Side-chain choices in a minibinder against a DUF2124 protein

This site asks a binder to cover a long, largely nonpolar surface while accommodating the charges and exposed backbone groups scattered along it. Burying hydrocarbon is generally favorable, but a polar group stripped of its water needs a new partner. The target is a DUF2124 domain-containing protein from Euryarchaeota, and the binder is a 72-residue miniprotein that meets it with two helices.

Target sequence: MEKKRGIVGFTGTFRECVADVSEGSKVVFTGSVAVCTPFIELLAYTVRDRGFEMLYVPRADATEARKIKEIANVGYSVVDEKGDPKGADAVVVLGGLAMPKFGCEPEKVVRLIEELSGEKEQKPKIVGVGFMNIFENAGWVRKIHFDTLMDTTMESEVK

Starting binder sequence: SEQKRKNVEMATQYFLMNLIFAAEALIELRIEDLEEAGEDTPEKIVEVITDVLKKAERHAEEFLKVVDDYLN

Predicted structure:
Amino acid sequence: MEKKRGIVGFTGTFRECVADVSEGSKVVFTGSVAVCTPFIELLAYTVRDRGFEMLYVPRADATEARKIKEIANVGYSVVDEKGDPKGADAVVVLGGLAMPKFGCEPEKVVRLIEELSGEKEQKPKIVGVGFMNIFENAGWVRKIHFDTLMDTTMESEVK
Amino acid sequence: SEQKRKNVEMATQYFLMNLIFAAEALIELRIEDLEEAGEDTPEKIVEVITDVLKKAERHAEEFLKVVDDYLN
Repeated sequence: MEKKRGIVGFTGTFRECVADVSEGSKVVFTGSVAVCTPFIELLAYTVRDRGFEMLYVPRADATEARKIKEIANVGYSVVDEKGDPKGADAVVVLGGLAMPKFGCEPEKVVRLIEELSGEKEQKPKIVGVGFMNIFENAGWVRKIHFDTLMDTTMESEVK
Repeated sequence: SEQKRKNVEMATQYFLMNLIFAAEALIELRIEDLEEAGEDTPEKIVEVITDVLKKAERHAEEFLKVVDDYLN
């Protein structure tokens, strides 16, 4: 994929990252508690037309899975209703998980992916979404096999 | 401890980056939806901005609870 700019570039890039995931598929977002949630809810909004069943799994703990639902005048929100993340067709891994103490070890994400695959023949698509090269800087790219890694950075110039 | 403070500073920086970006992006996307529907009145635009900012406030409260739990 080519580099894209701004908010439209960001949302368009995420839509492309999951364009090959079938409509109505189960998509699991996993991230650090509170830190990643605003971003997860934005990502859910950007693909709202795809009919996905969307779930949030905090800190790669499948037992804490919650649904993400459309709320009138809010957009999409993580709600208290539990969901079943098993059989996920895609797993979106948020970069906040790679922070010391507020995230988790990458091995926990590997175990989550195995758990969510269950007995399915097809493995879920693994999409990483991070800022400022967090996955690469934390060494996660060598420990998790991302099918697609979406990274967003900021650049400044002196004129 | 000093290490705990550094961890909180890193988490706060990442949270604020996510919060600001998500809020701005949601406002733009929701206003575009209003424009496409021909419903982009000043009152509805203010409603969108207000709703997104209230959502951001709730996220900040949740983040502060996580920080408090970590420090205590």

The binder's first helix runs from the target's Met99 to Phe102 loop, past Phe131, Phe39 and Leu42, to Tyr45. The second lies alongside, reaching target Asn73, Glu41 and Phe102. All structures and binding outcomes here are computed predictions, not measurements. Each design alters the reference, meaning the best binder so far, which is initially the starting sequence.

The first design changes alanine 22 to serine in the first helix, where the methyl group rests against target Pro38 and Leu42. Computed binding goes up, and this becomes the reference. Serine keeps both contacts and hydrogen bonds to the backbone of target Pro38 and Phe39, so it probably helps by adding polar interactions with very little bulk.

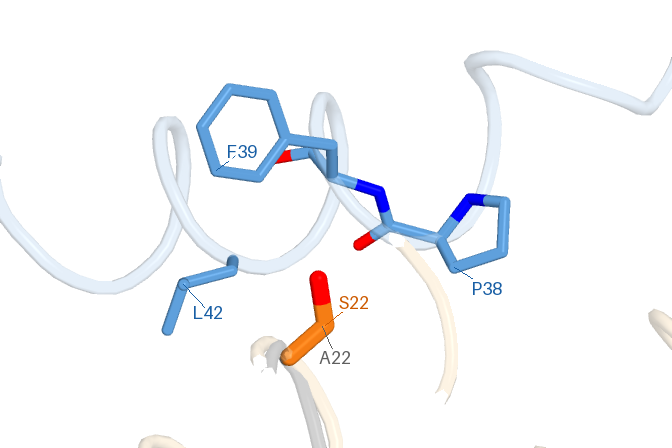
Alanine 22 to serine beside target Pro38, Phe39 and Leu42, with the old side chain gray, the new one orange and target residues blue. The close-ups each come from a single predicted structure, whose polar contacts are dashed; the discussion ignores those that don't recur across predictions.

In the second helix, lysine 55 to leucine replaces a residue that forms a salt bridge with target Glu41, touches Val74 and hydrogen bonds to the Tyr76 backbone. Computed binding goes down. Leucine only grazes Glu41, which suggests that the position needs lysine's reach and charged tip.

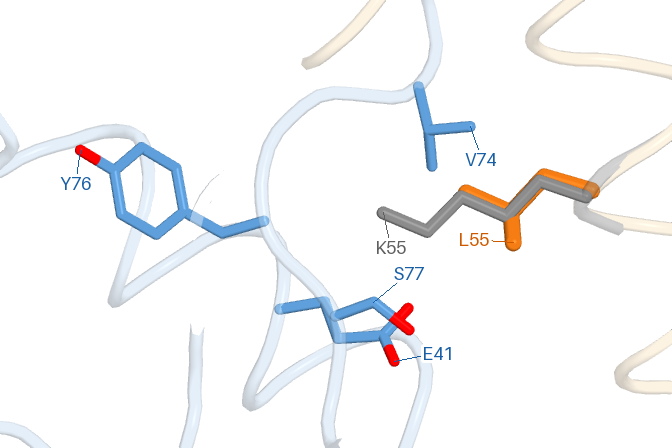
Lysine 55 to leucine, with target Glu41, Val74, Tyr76 and Ser77.

Serine 22 to valine exchanges the hydroxyl bonded to the backbone of target Pro38 and Phe39 for branched hydrocarbon. Here computed binding drops, so serine stays. Valine touches Pro38, Phe39 and Leu42, but its side chain cannot hydrogen bond. Binder Met10, Tyr14 and Asn18 also lose contacts, as though the added bulk displaces the helix.

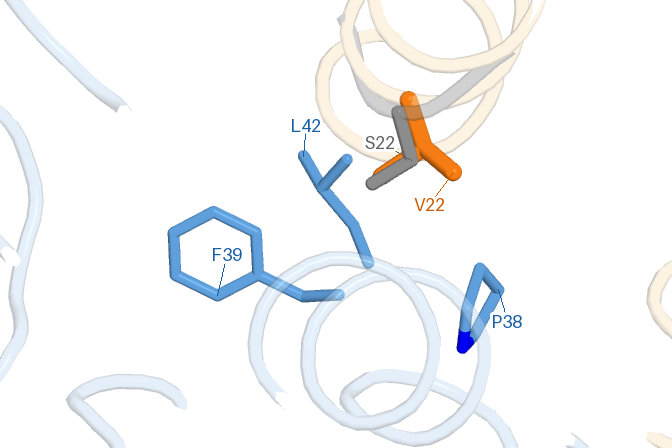
Serine 22 to valine, with target Pro38, Phe39 and Leu42.

One turn along, alanine 25 to glycine removes a methyl group lying against target Ile7 and Leu42. Computed binding is about the same, and the reference stands. Glycine hardly reaches either residue, while neighboring binder residues both gain and lose contacts, perhaps offsetting the change.

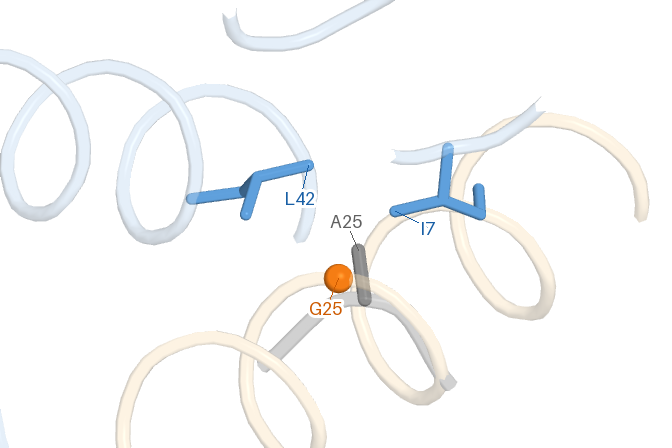
Alanine 25 to glycine, with target Ile7 and Leu42.

The next design pairs phenylalanine 15 to methionine with valine 66 to methionine, one on each helix. The original residues touch target Val35 and Phe102, respectively. Together the substitutions send computed binding down. Both methionines keep those partners, but binder Ser22 loses its hydrogen bonds to the target and Met10 leaves target Met99. The binder may sit differently, though neither substitution can be singled out.

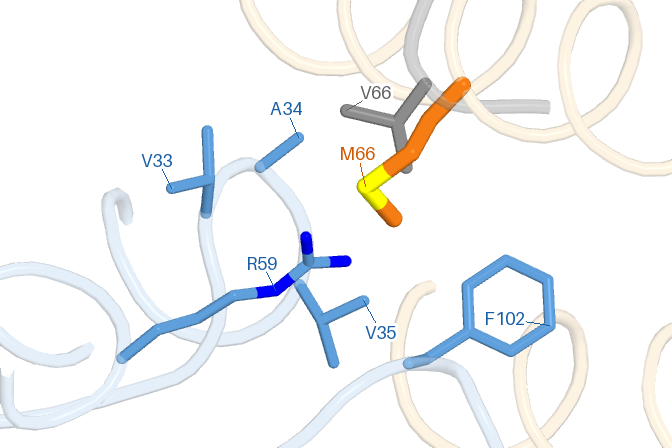
Valine 66 to methionine, with target residues including Val33, Val35 and Phe102.

Phenylalanine 21 to asparagine, in the middle of the first helix, replaces a ring that contacts target Ile7, Phe10, Phe39, Leu42 and Phe131. Computed binding goes up sharply, making this the new reference. Asparagine touches only Phe10 and Phe131. Nearby, binder Ser22, Glu24 and Ala25 gain contacts with target Phe39, Ile7 and Phe10, respectively, although Ser22 loses its hydrogen bonds. The ring may have crowded the site, but the contacts alone do not explain so large a gain.

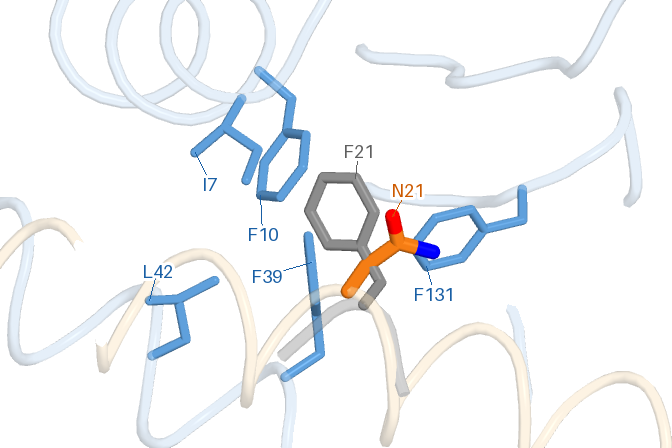
Phenylalanine 21 to asparagine, with target Ile7, Phe10, Phe39, Leu42 and Phe131.

Asparagine 7 to aspartate and leucine 26 to tyrosine come together in the first helix. The asparagine skims target Pro100, Lys101 and Phe102, and the leucine leans on target Tyr45. Computed binding falls. Aspartate remains peripheral, while tyrosine reaches target Leu42, Tyr45 and Gly75 and hydrogen bonds to the Tyr76 backbone. Binder Lys55 loses contact with target Val74, so crowding is plausible, but the new charge could also contribute.

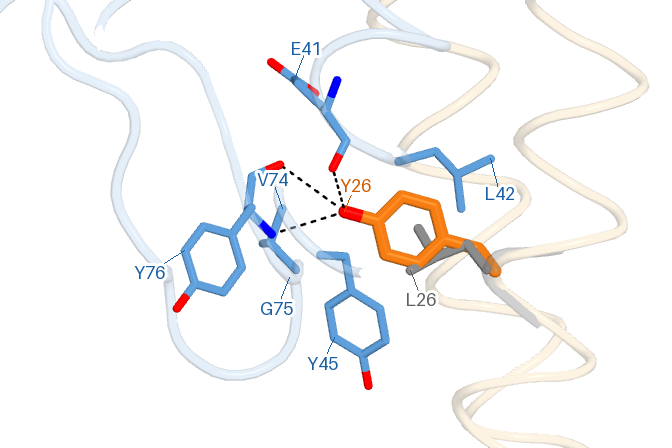
Leucine 26 to tyrosine, with target residues including Leu42, Tyr45, Gly75 and Tyr76.

Histidine 59 to leucine alters a second-helix residue that sits against target Thr37 and Pro38 and hydrogen bonds to Glu41. Computed binding goes down steeply. The binder cannot be placed reliably, leaving no new contacts to interpret. A reasonable inference is that histidine anchors this helix by pairing with the carboxylate, which leucine cannot do.

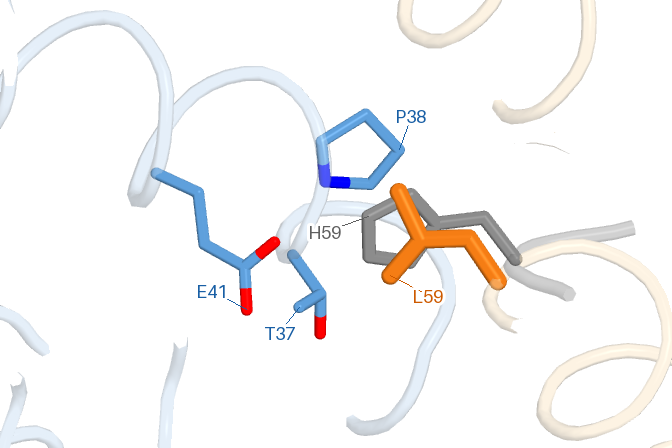
Histidine 59 to leucine, with target Thr37, Pro38 and Glu41.

On the same helix, aspartate 51 to asparagine accompanies glutamate 62 to aspartate. In the reference, these residues only brush target Asn73 and Ala34, respectively. Computed binding rises, and both substitutions are carried forward. Asn51 hydrogen bonds to the Asn73 backbone, Asp62 stays marginal, and binder Arg30 gains a hydrogen bond to the backbone of target Val74. An amide can donate a hydrogen bond where a carboxylate cannot, a plausible explanation, although neither change is tested alone.

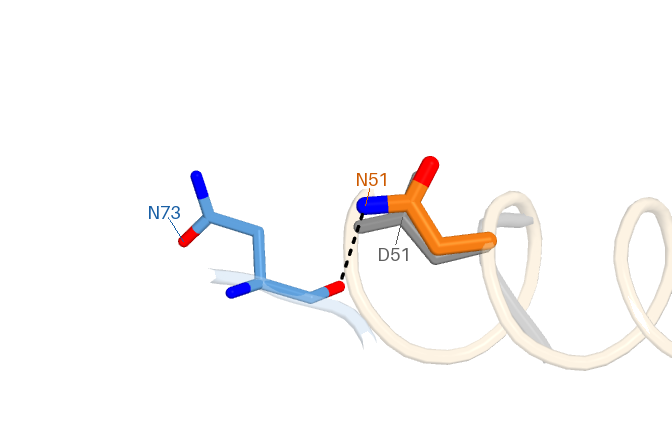
Aspartate 51 to asparagine, with target Asn73.

Another design combines alanine 11 to phenylalanine with serine 22 to isoleucine. The alanine faces target Met99 and Phe102, and the serine meets target Pro38, Phe39 and Leu42. The result is a large drop in computed binding. Both larger residues keep the same partners, yet binder Met10 loses target Met99 and Pro100, and binder Tyr14 loses target Gly95. Either or both may prop the first helix away from the surface.

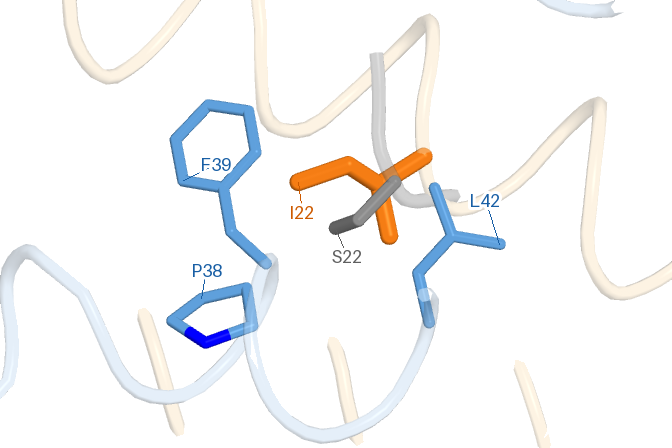
Serine 22 to isoleucine, with target Pro38, Phe39 and Leu42.

Methionine 10 to glutamate puts a charge where the binder covers target Met99 and Pro100. Computed binding holds roughly steady, and methionine is retained. Glutamate makes only a glancing contact with Met99, so methionine's packing here seems to contribute little.

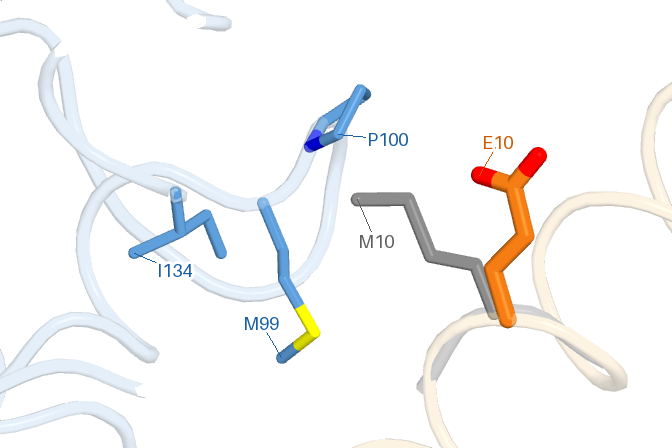
Methionine 10 to glutamate, with target Met99, Pro100 and Ile134.

Near the end of the second helix, tyrosine 70 to isoleucine replaces a ring lying against target Lys101 and Phe102. This takes computed binding down. Isoleucine still touches both, but binder Met10, Ala11 and Tyr14 lose contacts with target Pro100, Met99 and Val35, respectively. The broad ring may help seat this end of both helices.

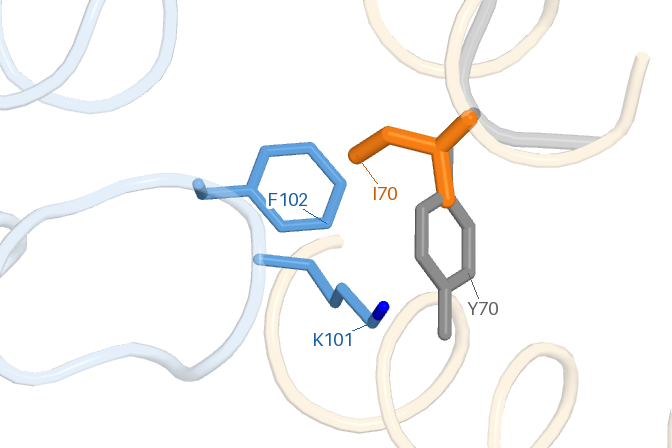
Tyrosine 70 to isoleucine, with target Lys101 and Phe102.

Asparagine 21 to threonine revisits the position beside target Phe10 and Phe131. There is little change in computed binding, so asparagine stays. Threonine keeps Phe131 and trades Phe10 for Phe39, suggesting that a compact polar residue suffices and the amide itself is dispensable.

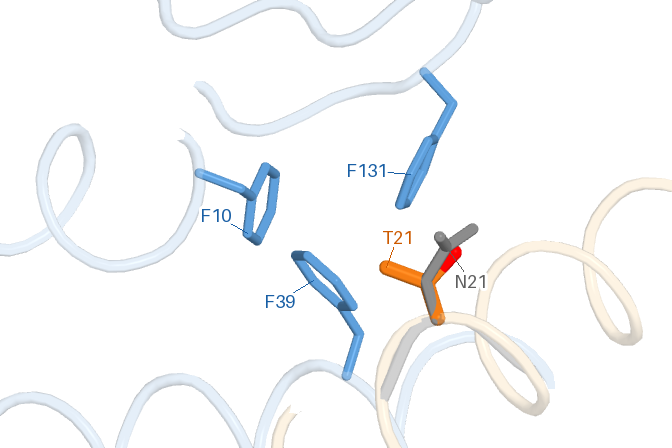
Asparagine 21 to threonine, with target Phe10, Phe39 and Phe131.

Leucine 26 to tryptophan enlarges the side chain resting on target Tyr45. Computed binding goes down by a wide margin. The indole spreads across target Glu41, Leu42, Tyr45, Gly75 and Tyr76, while binder Arg30 loses its packing against target Asn73 and Val74 and its hydrogen bond to the Asn73 backbone. As with tyrosine here, a large ring appears to gain contacts at a neighbor's expense.

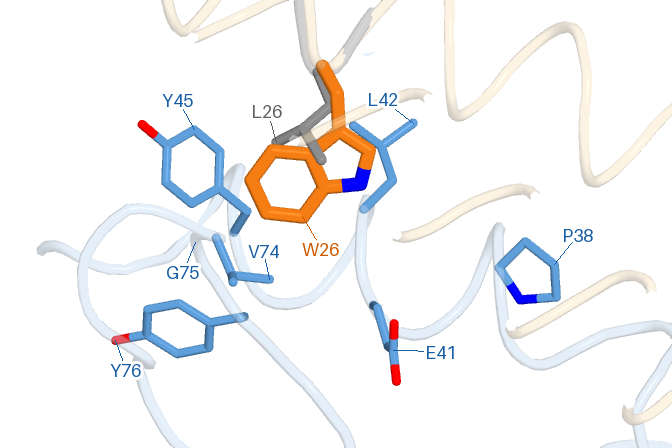
Leucine 26 to tryptophan, with target residues including Glu41, Leu42, Tyr45 and Tyr76.

Early in the first helix, valine 8 to methionine lengthens a residue that just reaches target Phe102. Computed binding is essentially unchanged, and the reference is kept. Methionine's contact is equally faint, as might be expected at the rim of an interface.

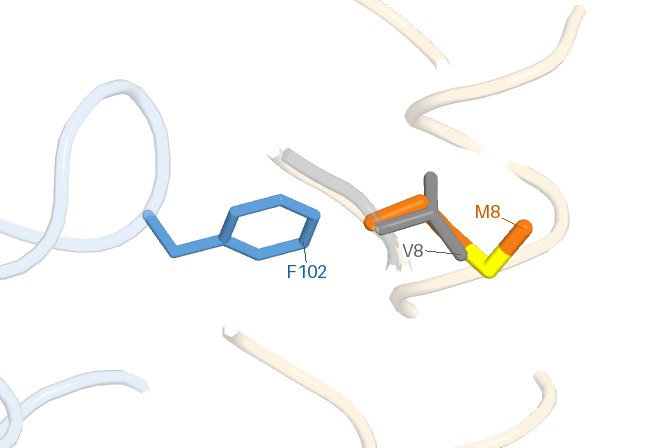
Valine 8 to methionine, with target Phe102.

Asparagine 21 to isoleucine is paired with phenylalanine 63 to leucine. The asparagine touches target Phe10 and Phe131, and the phenylalanine, on the second helix, touches target Val35. Computed binding falls sharply. Isoleucine keeps the same partners, while leucine shifts from Val35 to Ala34. Lost polarity at position 21 or lost aromatic cover at 63 could be responsible, and this design cannot separate them.

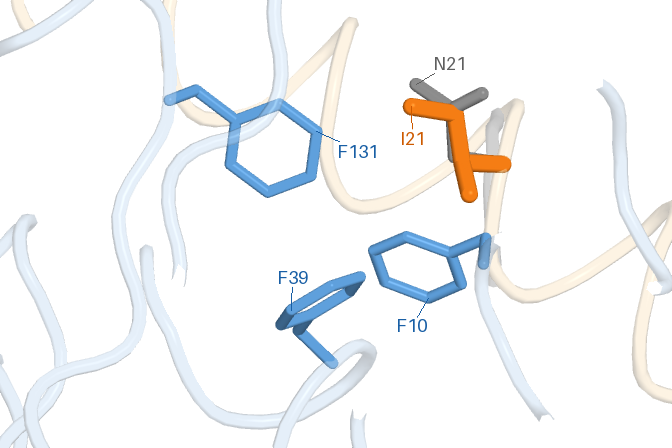
Asparagine 21 to isoleucine, with target Phe10, Phe39 and Phe131.

Glutamine 3 to glutamate comes with valine 8 to isoleucine. The glutamine has no persistent partner, and the valine lies at the fringe of target Phe102. Computed binding stays about level, and neither substitution is kept. Glutamate only skims target Lys101 and isoleucine Phe102, probably too lightly to matter.

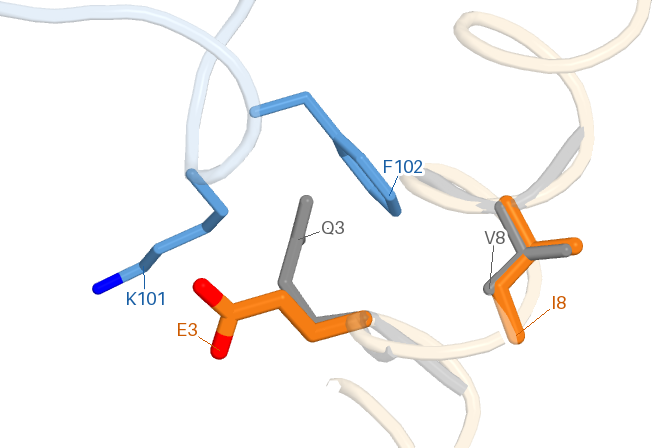
Glutamine 3 to glutamate and valine 8 to isoleucine, with target Lys101 and Phe102.

The best design overall carries phenylalanine 21 to asparagine, alanine 22 to serine, aspartate 51 to asparagine and glutamate 62 to aspartate. Its computed binding is far above that of the start, and its interface is predicted with confidence.

Its sequence is: SEQKRKNVEMATQYFLMNLINSAEALIELRIEDLEEAGEDTPEKIVEVITNVLKKAERHAEDFLKVVDDYLN

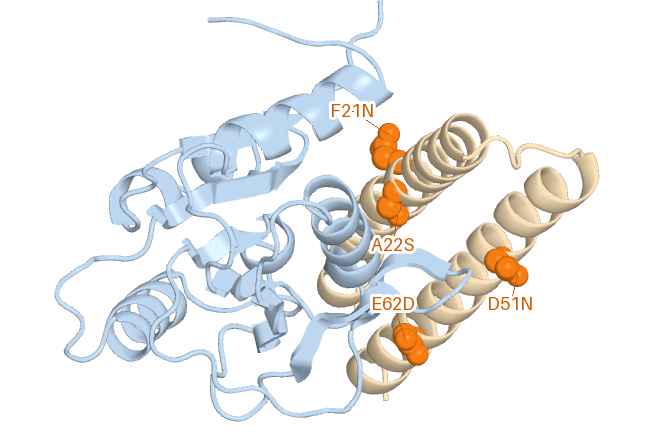
The whole final complex, with the target pale blue, the binder pale orange and side chains that differ from the start as orange spheres.

The predictions favor a binder whose first helix presents compact side chains to the target's nonpolar center: asparagine or threonine at 21, and serine at 22. Larger binder residues supply the surrounding cover, with Tyr70 on target Lys101 and Phe102, Phe15 and Phe63 on target Val35, and Tyr14 between target Val35, Met99 and Phe131. Of these, only Tyr70 is tested alone, and Tyr14 is never varied.

They also favor specific polar partners. Binder Lys55 and His59 both engage target Glu41, and leucine replaces neither successfully, while binder Arg30 and Asn51 hydrogen bond to the target backbone around Asn73. Binder positions 3, 8, 10 and 25 tolerate the substitutions tried. The things to avoid are phenylalanine at 21, branched hydrocarbon at 22 and large aromatic rings in place of Leu26. On this surface, a side chain that touches more of the target can still lower predicted binding, apparently by disturbing the contacts its neighbors make.